# Side chains at the interface of a minibinder and ClpS

The surface covered by this binder is largely helical, a patch of leucine, methionine and valine side chains bordered by arginines, glutamates and a histidine. It belongs to the ATP-dependent Clp protease adapter protein ClpS from Alphaproteobacteria, and the 65-residue minibinder lays two helices across it.

Target sequence: MSDIFSAADKPSTIERPKDETRPKLARPRLHKVILLNDDYTPREFVVMLLKAEFGMNEPQALGVMLTAHRRGACVVAVFPRDVAETKSARASDAARAKGYPLMFTTEPEE

Starting binder sequence: MFYEFPLRALAKLFEALGDDEGEMLELMIEFLREMLEEARREGSPMAERIEALYRRLEERYREFA

Predicted complex (target, then binder):
């Protein structure tokens, strides 16, 4: 259902006598999942977590870790809001379960 | 996990880099420099292996500078 803005859902141009109450499916608001830099969590754990929770391979995960190290943060993925929040919380909780301060956050993509 | 994992992972990434990834190469070099400095302060036997990879990346970077 991602093609609604291609105007397939714009109804007939013949007549729109009043505001139709047929709601369109709202496009999901996308949210970034963001890894925050952390100098205390073991690097192998960070790479393993990115692979397990976000489906990265080792080069991708290492690149994210290196970027966060230099810039303070790195976008990991983009999902609809509820998915982004769930994955962010799950990844952060996995680190907390090991006693590590590693944290993921979310923010709207634009 | 002190140095072995990040050193191995960086070596693998280096082998996979394309010629147009100079920014990633710079990030890796900076990270290796920090690792080397820490390894030397601690007297770690890994310092020689870290330095070897660091020099390989520096040479690659200078070839394309």
């Amino acid at each position: 259902m991602s093609d609604i803005f291609s105007a397939a859902d714009k109804p007939s141009t013949i007549e729109r006598p009043k505001d139709e109450t047929r709601p369109k499916l709202a496009r999901p608001r996308l949210h970034k999942v963001i890894l925050l830099n952390d100098d205390y969590t073991p690097r192998e754990f960070v790479v393993m977590l990115l692979k397990a929770e976000f489906g990265m391979n080792e080069p991708q995960a290492l690149g994210v870790m290196l970027t966060a190290h230099r810039r303070g943060a790195c976008v990991v993925a983009v999902f609809p809001r509820d998915v982004a929040e769930t994955k962010s919380a799950r990844a952060s909780d996995a680190a907390r379960a090991k006693g590590y301060p590693l944290m993921f956050t979310t923010e709207p993509e634009e | 996990m002190f140095y072995e994992f990040p050193l191995r992972a960086l070596a693998k990434l280096f082998e996979a880099l394309g010629d147009d990834e100079g920014e990633m190469l710079e990030l890796m070099i900076e990270f290796l420099r920090e690792m080397l400095e820490e390894a030397r302060r601690e007297g770690s036997p890994m310092a020689e292996r870290i330095e070897a990879l660091y020099r390989r990346l520096e040479e690659r970077y200078r070839e394309f500078a």

Every complex described here is a computed model, and every binding outcome is a prediction drawn from such models rather than a measurement. Each mutant is compared with the parent sequence, meaning the best design so far. Replacements are always in the binder, and are written with the old residue first and the new one last.

## The target helix at the center of the site

The first mutant carries p.Leu27Val, in the binder's second helix, where the leucine rests against the target's Arg70. It is predicted to bind more weakly and is set aside. No reliable model of the complex emerges, so the valine's contacts are unknown. Valine is shorter than leucine and less favorable in a helix, and either property could matter.

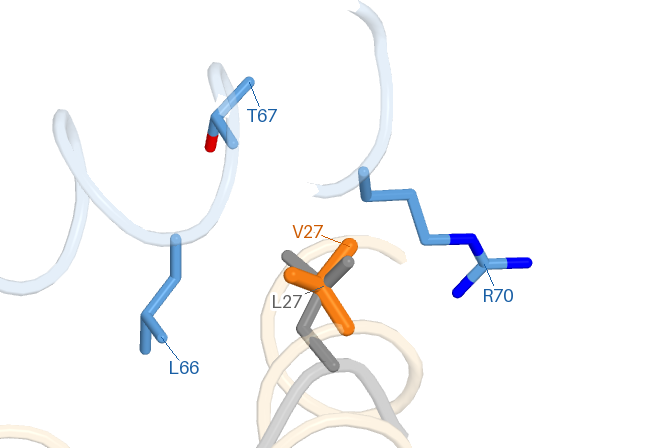
Close-up of p.Leu27Val, with the old side chain in gray, the new one in orange, and target residues Leu66, Thr67 and Arg70 in blue. Throughout, dashed lines are the polar contacts of just the one model drawn; only those that persist from model to model count as bonds in the text.

In the first helix, p.Ala9Leu enlarges an alanine that lies against the target's Leu62. Predicted binding is reduced, and the alanine stays. The mutant cannot be placed on the target with confidence. A plausible reading is that a small side chain lets the helices approach closely, leaving too little room for leucine.

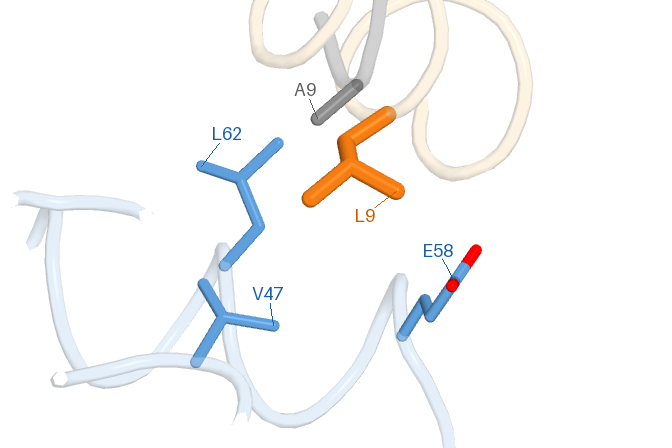
The replacement p.Ala9Leu, with target residues Val47, Glu58 and Leu62.

The next mutant combines p.Leu10Met and p.Met24Leu. The binder's Leu10 touches the target's Leu62 and Leu66, while its Met24 covers the target's Gly63. Together the replacements are predicted to impair binding, and neither is kept. The model gives no dependable arrangement, and the effects cannot be separated, but the swap shows that the same hydrophobic residues need not serve equally well in a different order.

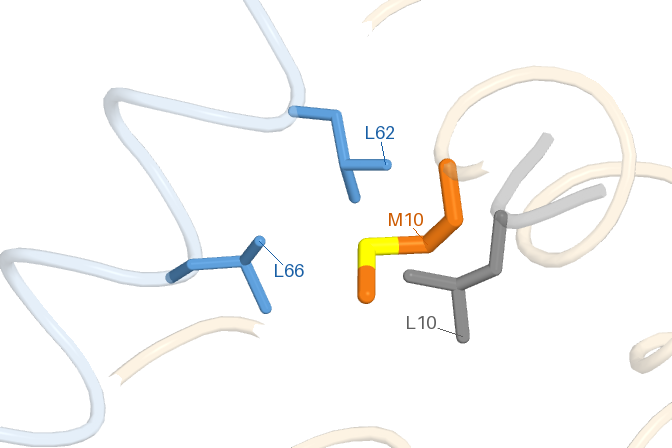
Close-up of p.Leu10Met beside the target's Leu62 and Leu66.

With p.Leu10Tyr and p.Leu27Phe, aromatic rings replace the leucine facing the target's Leu62 and Leu66 and the one facing its Arg70. Predicted binding is about the same, so the parent sequence stands. The binder, however, sits differently: its Tyr10 only grazes the target's Thr67, and its Phe27 finds no lasting partner. The similar outcome therefore says little about how either ring would fit the original interface.

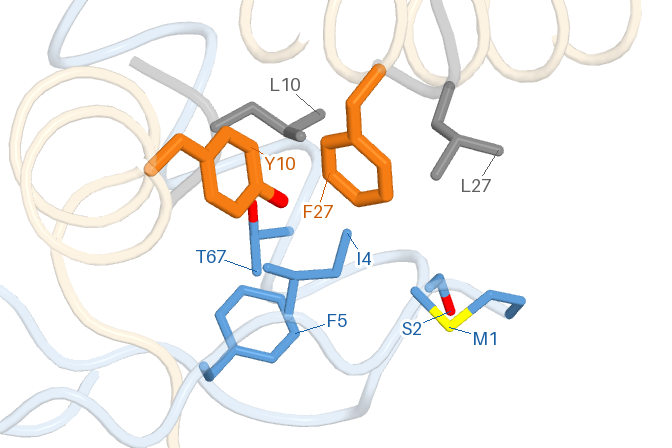
The replacements p.Leu10Tyr and p.Leu27Phe, with the old binder laid onto the new pose and target residues Met1, Ser2, Ile4, Phe5 and Thr67 drawn.

## The binder's N-terminal loop and first helix

The replacement p.Phe2Asp falls in a loop, where the phenylalanine makes no consistent contact with ClpS. This mutant is predicted to bind more tightly and becomes the parent sequence. The new aspartate just brushes the target's Arg43, too little contact to explain the gain by itself. Attraction between opposite charges may help, as may the removal of an unused hydrophobic ring.

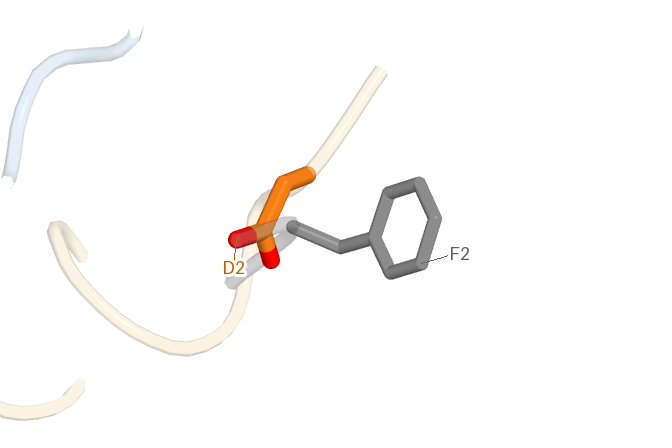
Close-up of p.Phe2Asp, with no target residue near enough to be drawn.

Next, p.Leu10Phe changes only the leucine that meets the target's Leu62 and Leu66. Predicted binding is much stronger, and Phe10 is carried forward with Asp2. The ring keeps both leucine contacts and also reaches the target's Met65, which suggests that a longer nonpolar side chain fills this patch better. The gain comes even though the binder's Lys12 loses its salt bridge to the target's Glu58, and the binder's Glu30 packs less closely against the target's Arg70.

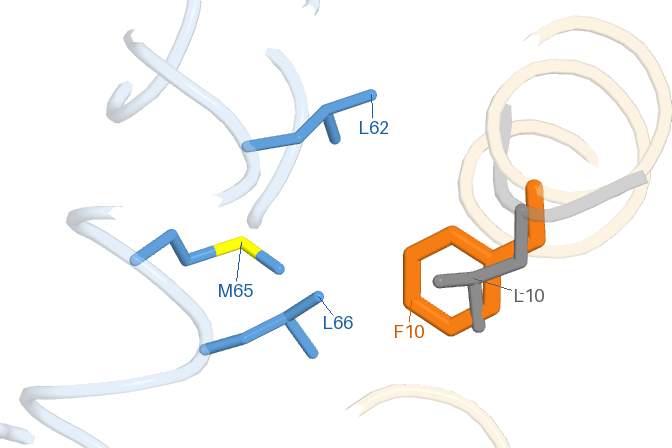
The replacement p.Leu10Phe among target residues Leu62, Met65 and Leu66.

## The glutamates of the second helix

The binder's Glu30 still forms a salt bridge with the target's Arg70, and p.Glu30Leu exchanges its acidic side chain for a nonpolar one. The mutant is predicted to bind far more weakly and is dropped. Its position on ClpS is uncertain. Leucine cannot pair with arginine's positive charge, so the missing salt bridge is a likely cause.

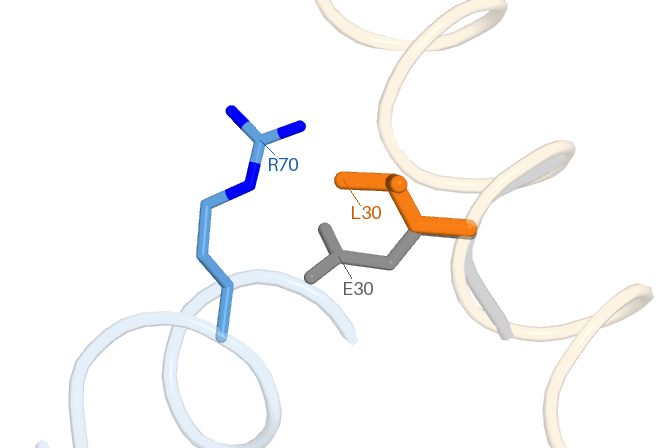
The p.Glu30Leu mutant laid onto the parent's pose, with the target's Arg70.

Amides replace acids in p.Glu26Gln and p.Glu34Asn. In the current parent sequence, Glu26 makes a salt bridge to the target's Arg70, while Glu34 leans on the target's His69 and hydrogen bonds to it. Predicted binding is greatly reduced, and both glutamates stay. No trustworthy complex is available to inspect. Lost charge or asparagine's shorter reach could be responsible, but this pair does not reveal which replacement matters more.

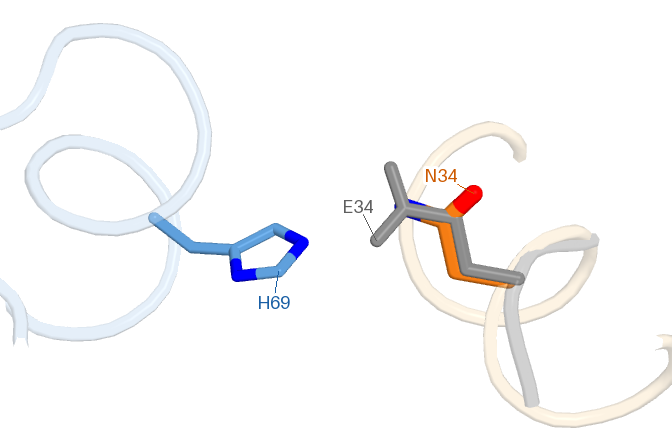
Close-up of p.Glu34Asn and the target's His69, with the mutant laid onto the parent's pose.

## Along the face of the first helix

The binder's Pro6 makes only glancing contact with the target's Arg43, and p.Pro6Glu puts a negative charge there. This is predicted to impair binding severely, so it is not kept. The glutamate does lie against Arg43 and form a salt bridge with it, and the binder's Lys12 regains its bridge to the target's Glu58. However, binder residues Phe5, Ala9 and Phe10 lose contact with target residues Arg43, Leu62 and Met65, respectively. The new charge pairs apparently fail to make up for poorer packing along the helix.

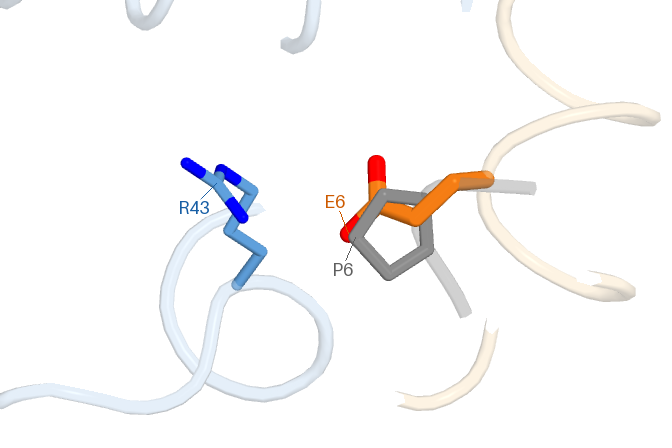
The replacement p.Pro6Glu beside the target's Arg43.

Another mutant pairs p.Pro6Leu, at the same proline near the target's Arg43, with p.Leu13Lys, at a leucine touching the target's Pro59 and Leu62. Predicted binding is improved, and both replacements enter the parent sequence. Leu6 settles against the target's Arg43 and Glu44. Lys13 runs along the target's Pro59, Leu62 and Gly63 and donates a hydrogen bond to the backbone of Pro59, showing how lysine can use both its hydrocarbon stem and its polar tip.

Nearby, the binder's Asp2 gains packing and a backbone hydrogen bond with the target's Glu44, and the binder's Phe5 trades the target's Arg43 for Met48. Its Phe10 no longer reaches the target's Met65. Either replacement, or both, could account for the improvement.

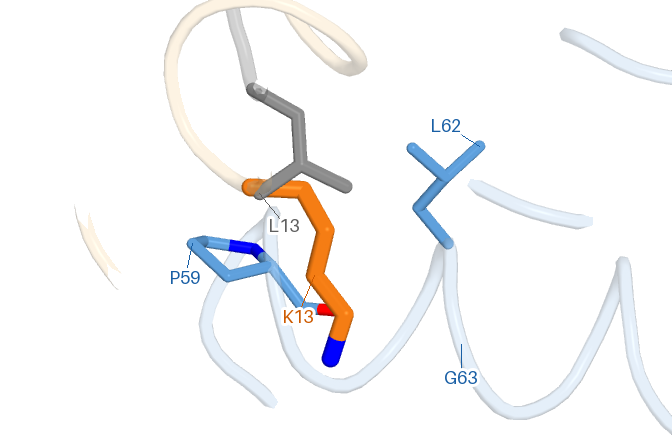
Close-up of p.Leu13Lys with target residues Pro59, Leu62 and Gly63.

With p.Phe10Met, a flexible chain takes the place of the ring lying on the target's Leu62 and Leu66. Predicted binding is essentially unchanged, and Phe10 remains. Methionine touches the same leucines, while the binder's Leu27 and Glu34 add packing against the target's Thr67 and His69, respectively. In this background, a nonpolar side chain with enough reach seems to serve whether or not it is aromatic.

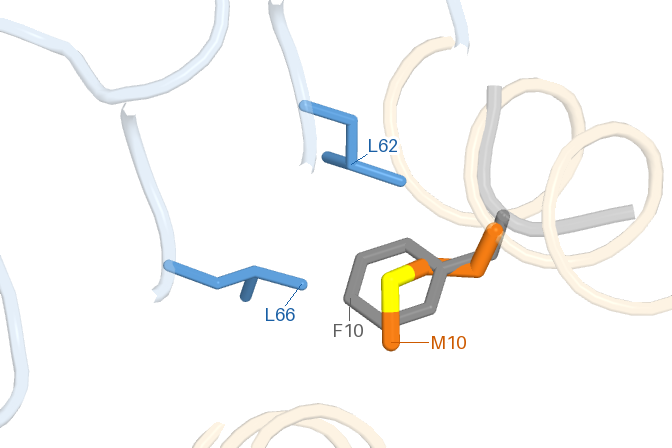
The replacement p.Phe10Met next to the target's Leu62 and Leu66.

In the present parent sequence, Lys12 lies against the target's Glu58 and forms a salt bridge with it. The replacement p.Lys12Arg leaves predicted binding about level and is not adopted. Arginine makes the same bridge, so either positive side chain appears adequate.

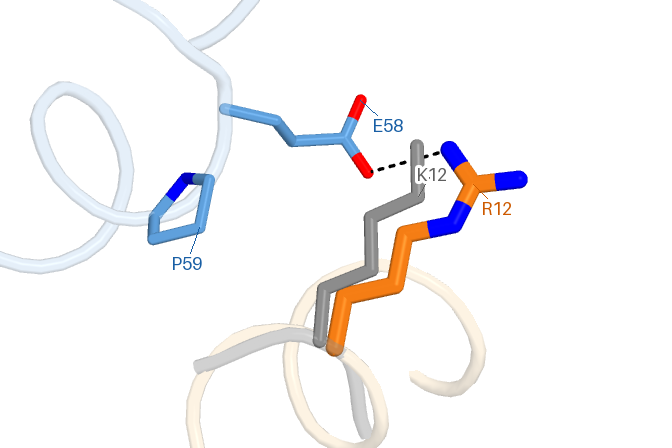
Close-up of p.Lys12Arg with the target's Glu58 and Pro59.

The replacement p.Lys13Glu reverses the charge of the residue that covers the target's Pro59, Leu62 and Gly63 and bonds to the Pro59 backbone. Predicted binding is much weaker, so the lysine is retained. Without a reliable placement, the explanation rests on chemistry: a charged glutamate cannot donate that hydrogen bond, offers less hydrocarbon for packing, and may be repelled by the target's nearby Glu58.

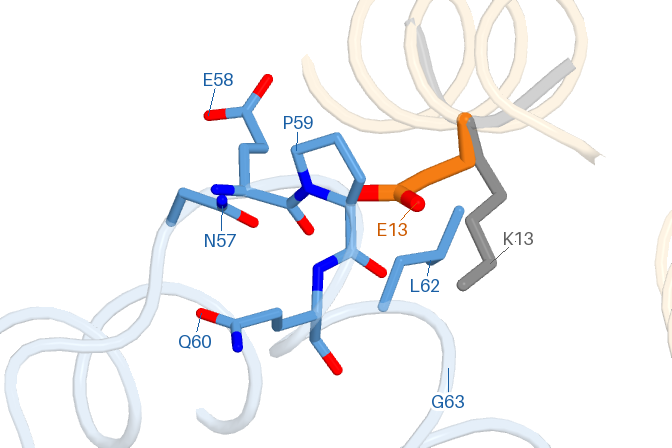
The p.Lys13Glu mutant laid onto the parent's pose, with target residues including Glu58, Pro59, Leu62 and Gly63.

The binder's Leu6 rests on the target's Arg43 and Glu44, and p.Leu6Arg makes it longer and positively charged. The mutant is predicted to bind much more weakly and is discarded. It has no well-defined position on ClpS. Repulsion from Arg43 is possible, but glutamate also fares poorly here, so the broader inference is that this position suits an uncharged side chain despite its charged neighbors.

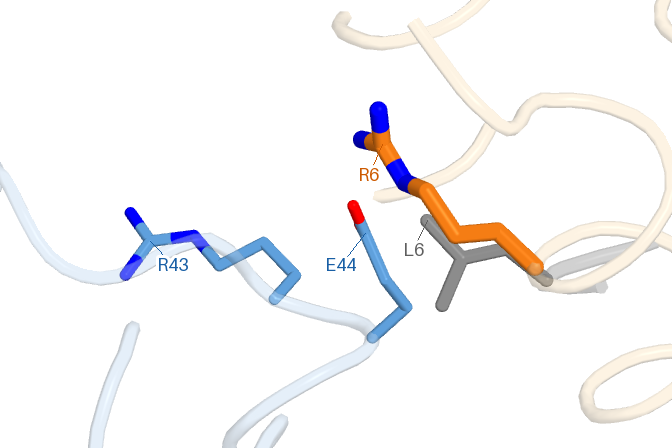
The p.Leu6Arg mutant on the parent's pose, beside the target's Arg43 and Glu44.

## The second helix and the edges of the site

The replacements p.Phe31Val and p.Glu34Phe come together. The binder's Phe31 spans the target's Arg43, Met65, Leu66 and His69, and its Glu34 hydrogen bonds to that histidine. Predicted binding is sharply reduced, and neither is carried forward. The modeled complex is too uncertain to read. Valine probably cannot cover the ring's broad footprint, and phenylalanine cannot reproduce the hydrogen bond, but their shares of the loss are unknown.

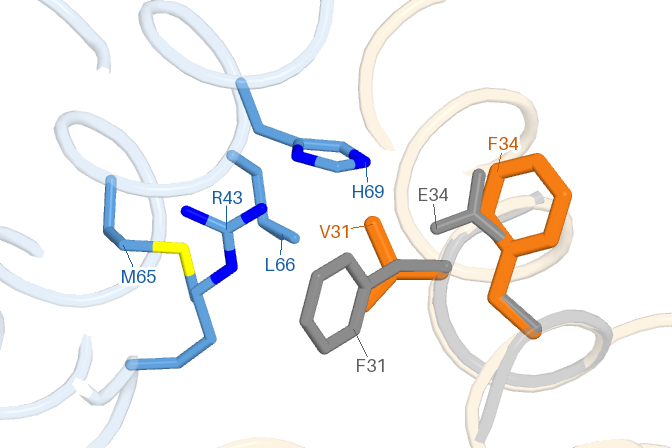
The mutant with p.Phe31Val and p.Glu34Phe laid onto the parent's pose, with target residues Arg43, Met65, Leu66 and His69.

On its own, p.Glu34Thr shortens and neutralizes the side chain that bonds to the target's His69. It is predicted to impair binding greatly, and Glu34 stays. Threonine makes no persistent contact with ClpS, the binder shifts, and its Lys13 loses the hydrogen bond to the target's Pro59. Glutamate's reach to the histidine may thus help position the whole binder, including its other helix.

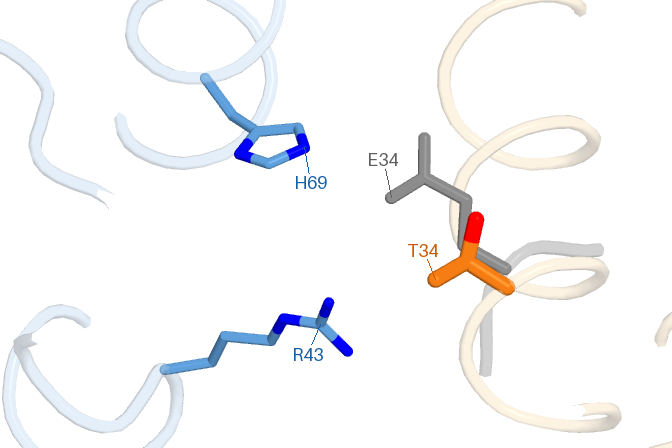
Close-up of p.Glu34Thr with the target's Arg43 and His69.

The replacement p.Leu27Phe is now made alone, at a leucine that touches the target's Leu66 and Arg70. Predicted binding is far weaker, leaving the parent sequence as it is. No convincing bound arrangement is found. The ring may be too bulky for this spot, which would also fit the earlier Phe27 mutant holding level only in a different pose.

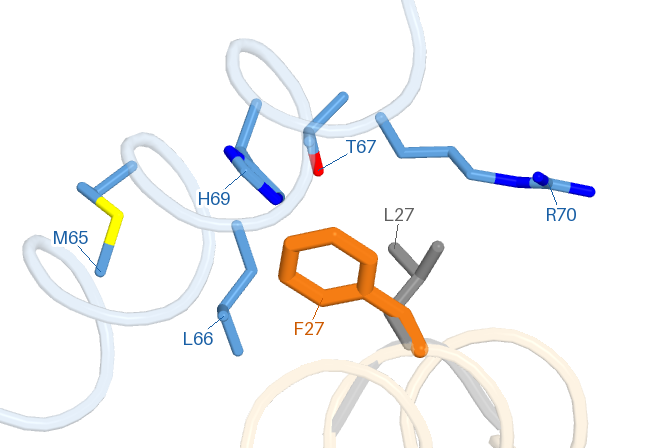
The p.Leu27Phe mutant laid onto the parent's pose, with target residues Met65, Leu66, Thr67, His69 and Arg70.

At the first helix's edge of the site, p.Phe5Arg replaces a ring that lies across the target's Glu44, Val47 and Met48. This mutant is predicted to bind far more weakly and is not kept. Arginine merely skims Glu44, while the binder's Ala9 and Leu27 lose contact with the target's Leu62 and Leu66, respectively. Covering the nonpolar valine and methionine seems to be worth more than offering the glutamate an opposite charge.

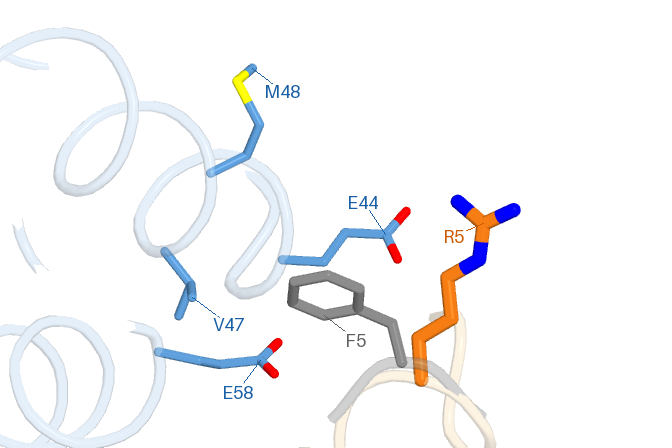
The replacement p.Phe5Arg with target residues Glu44, Val47, Met48 and Glu58.

Combining p.Leu27Ile with p.Glu34Thr alters both the leucine on the target's Leu66 and Arg70 and the glutamate bonded to its His69. Predicted binding is greatly reduced, and the parent sequence stands. Isoleucine keeps the leucine's partners, but threonine has no stable one. The binder's Lys13 also loses its bond to the target's Pro59, and its Met28 leaves the target's Leu66. Since p.Glu34Thr alone gives a large predicted loss, it could explain this result, and the effect of isoleucine remains open.

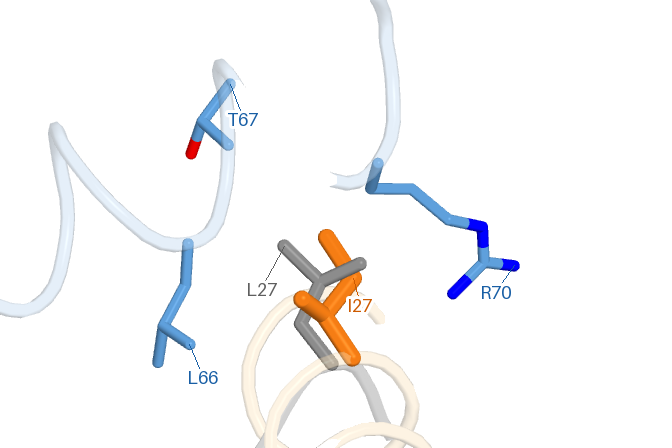
Close-up of p.Leu27Ile with target residues Leu66, Thr67 and Arg70.

## The interface as a whole

The best design in the series carries p.Phe2Asp, p.Pro6Leu, p.Leu10Phe and p.Leu13Lys. It is predicted to bind much more tightly than the starting sequence, and its interface is modeled with confidence.

Final binder sequence: MDYEFLLRAFAKKFEALGDDEGEMLELMIEFLREMLEEARREGSPMAERIEALYRRLEERYREFA

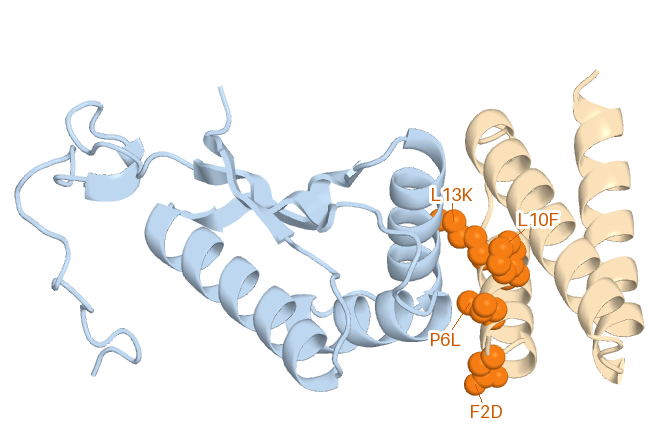
The whole final complex, with the target in pale blue, the binder in pale orange and the side chains that differ from the start as orange spheres.

The predictions favor a closely fitted nonpolar center. Over the target's Leu62 and Leu66, that means phenylalanine or methionine at binder position 10, flanked by a small alanine at 9 and leucine at 27. They also favor the binder's Phe5 over the target's Val47 and Met48. The binder's Leu6 and Phe31 extend this packing, though each is supported by a paired replacement rather than an isolated gain.

Around that center, the predictions favor polar side chains with the reach to meet particular partners: Glu30 for the target's Arg70, Glu34 for its His69, and Lys13 for the backbone of its Pro59. Lysine and arginine serve about equally at binder position 12, opposite the target's Glu58, and aspartate is preferred to phenylalanine at binder position 2.

In the binder, the predictions argue against extra bulk at 9, valine or phenylalanine at 27, arginine at 5, either charge at 6, an acid at 13, and giving up the glutamates at 30 and 34. In these models, a new salt bridge is no assurance of tighter binding when the packing around it is lost.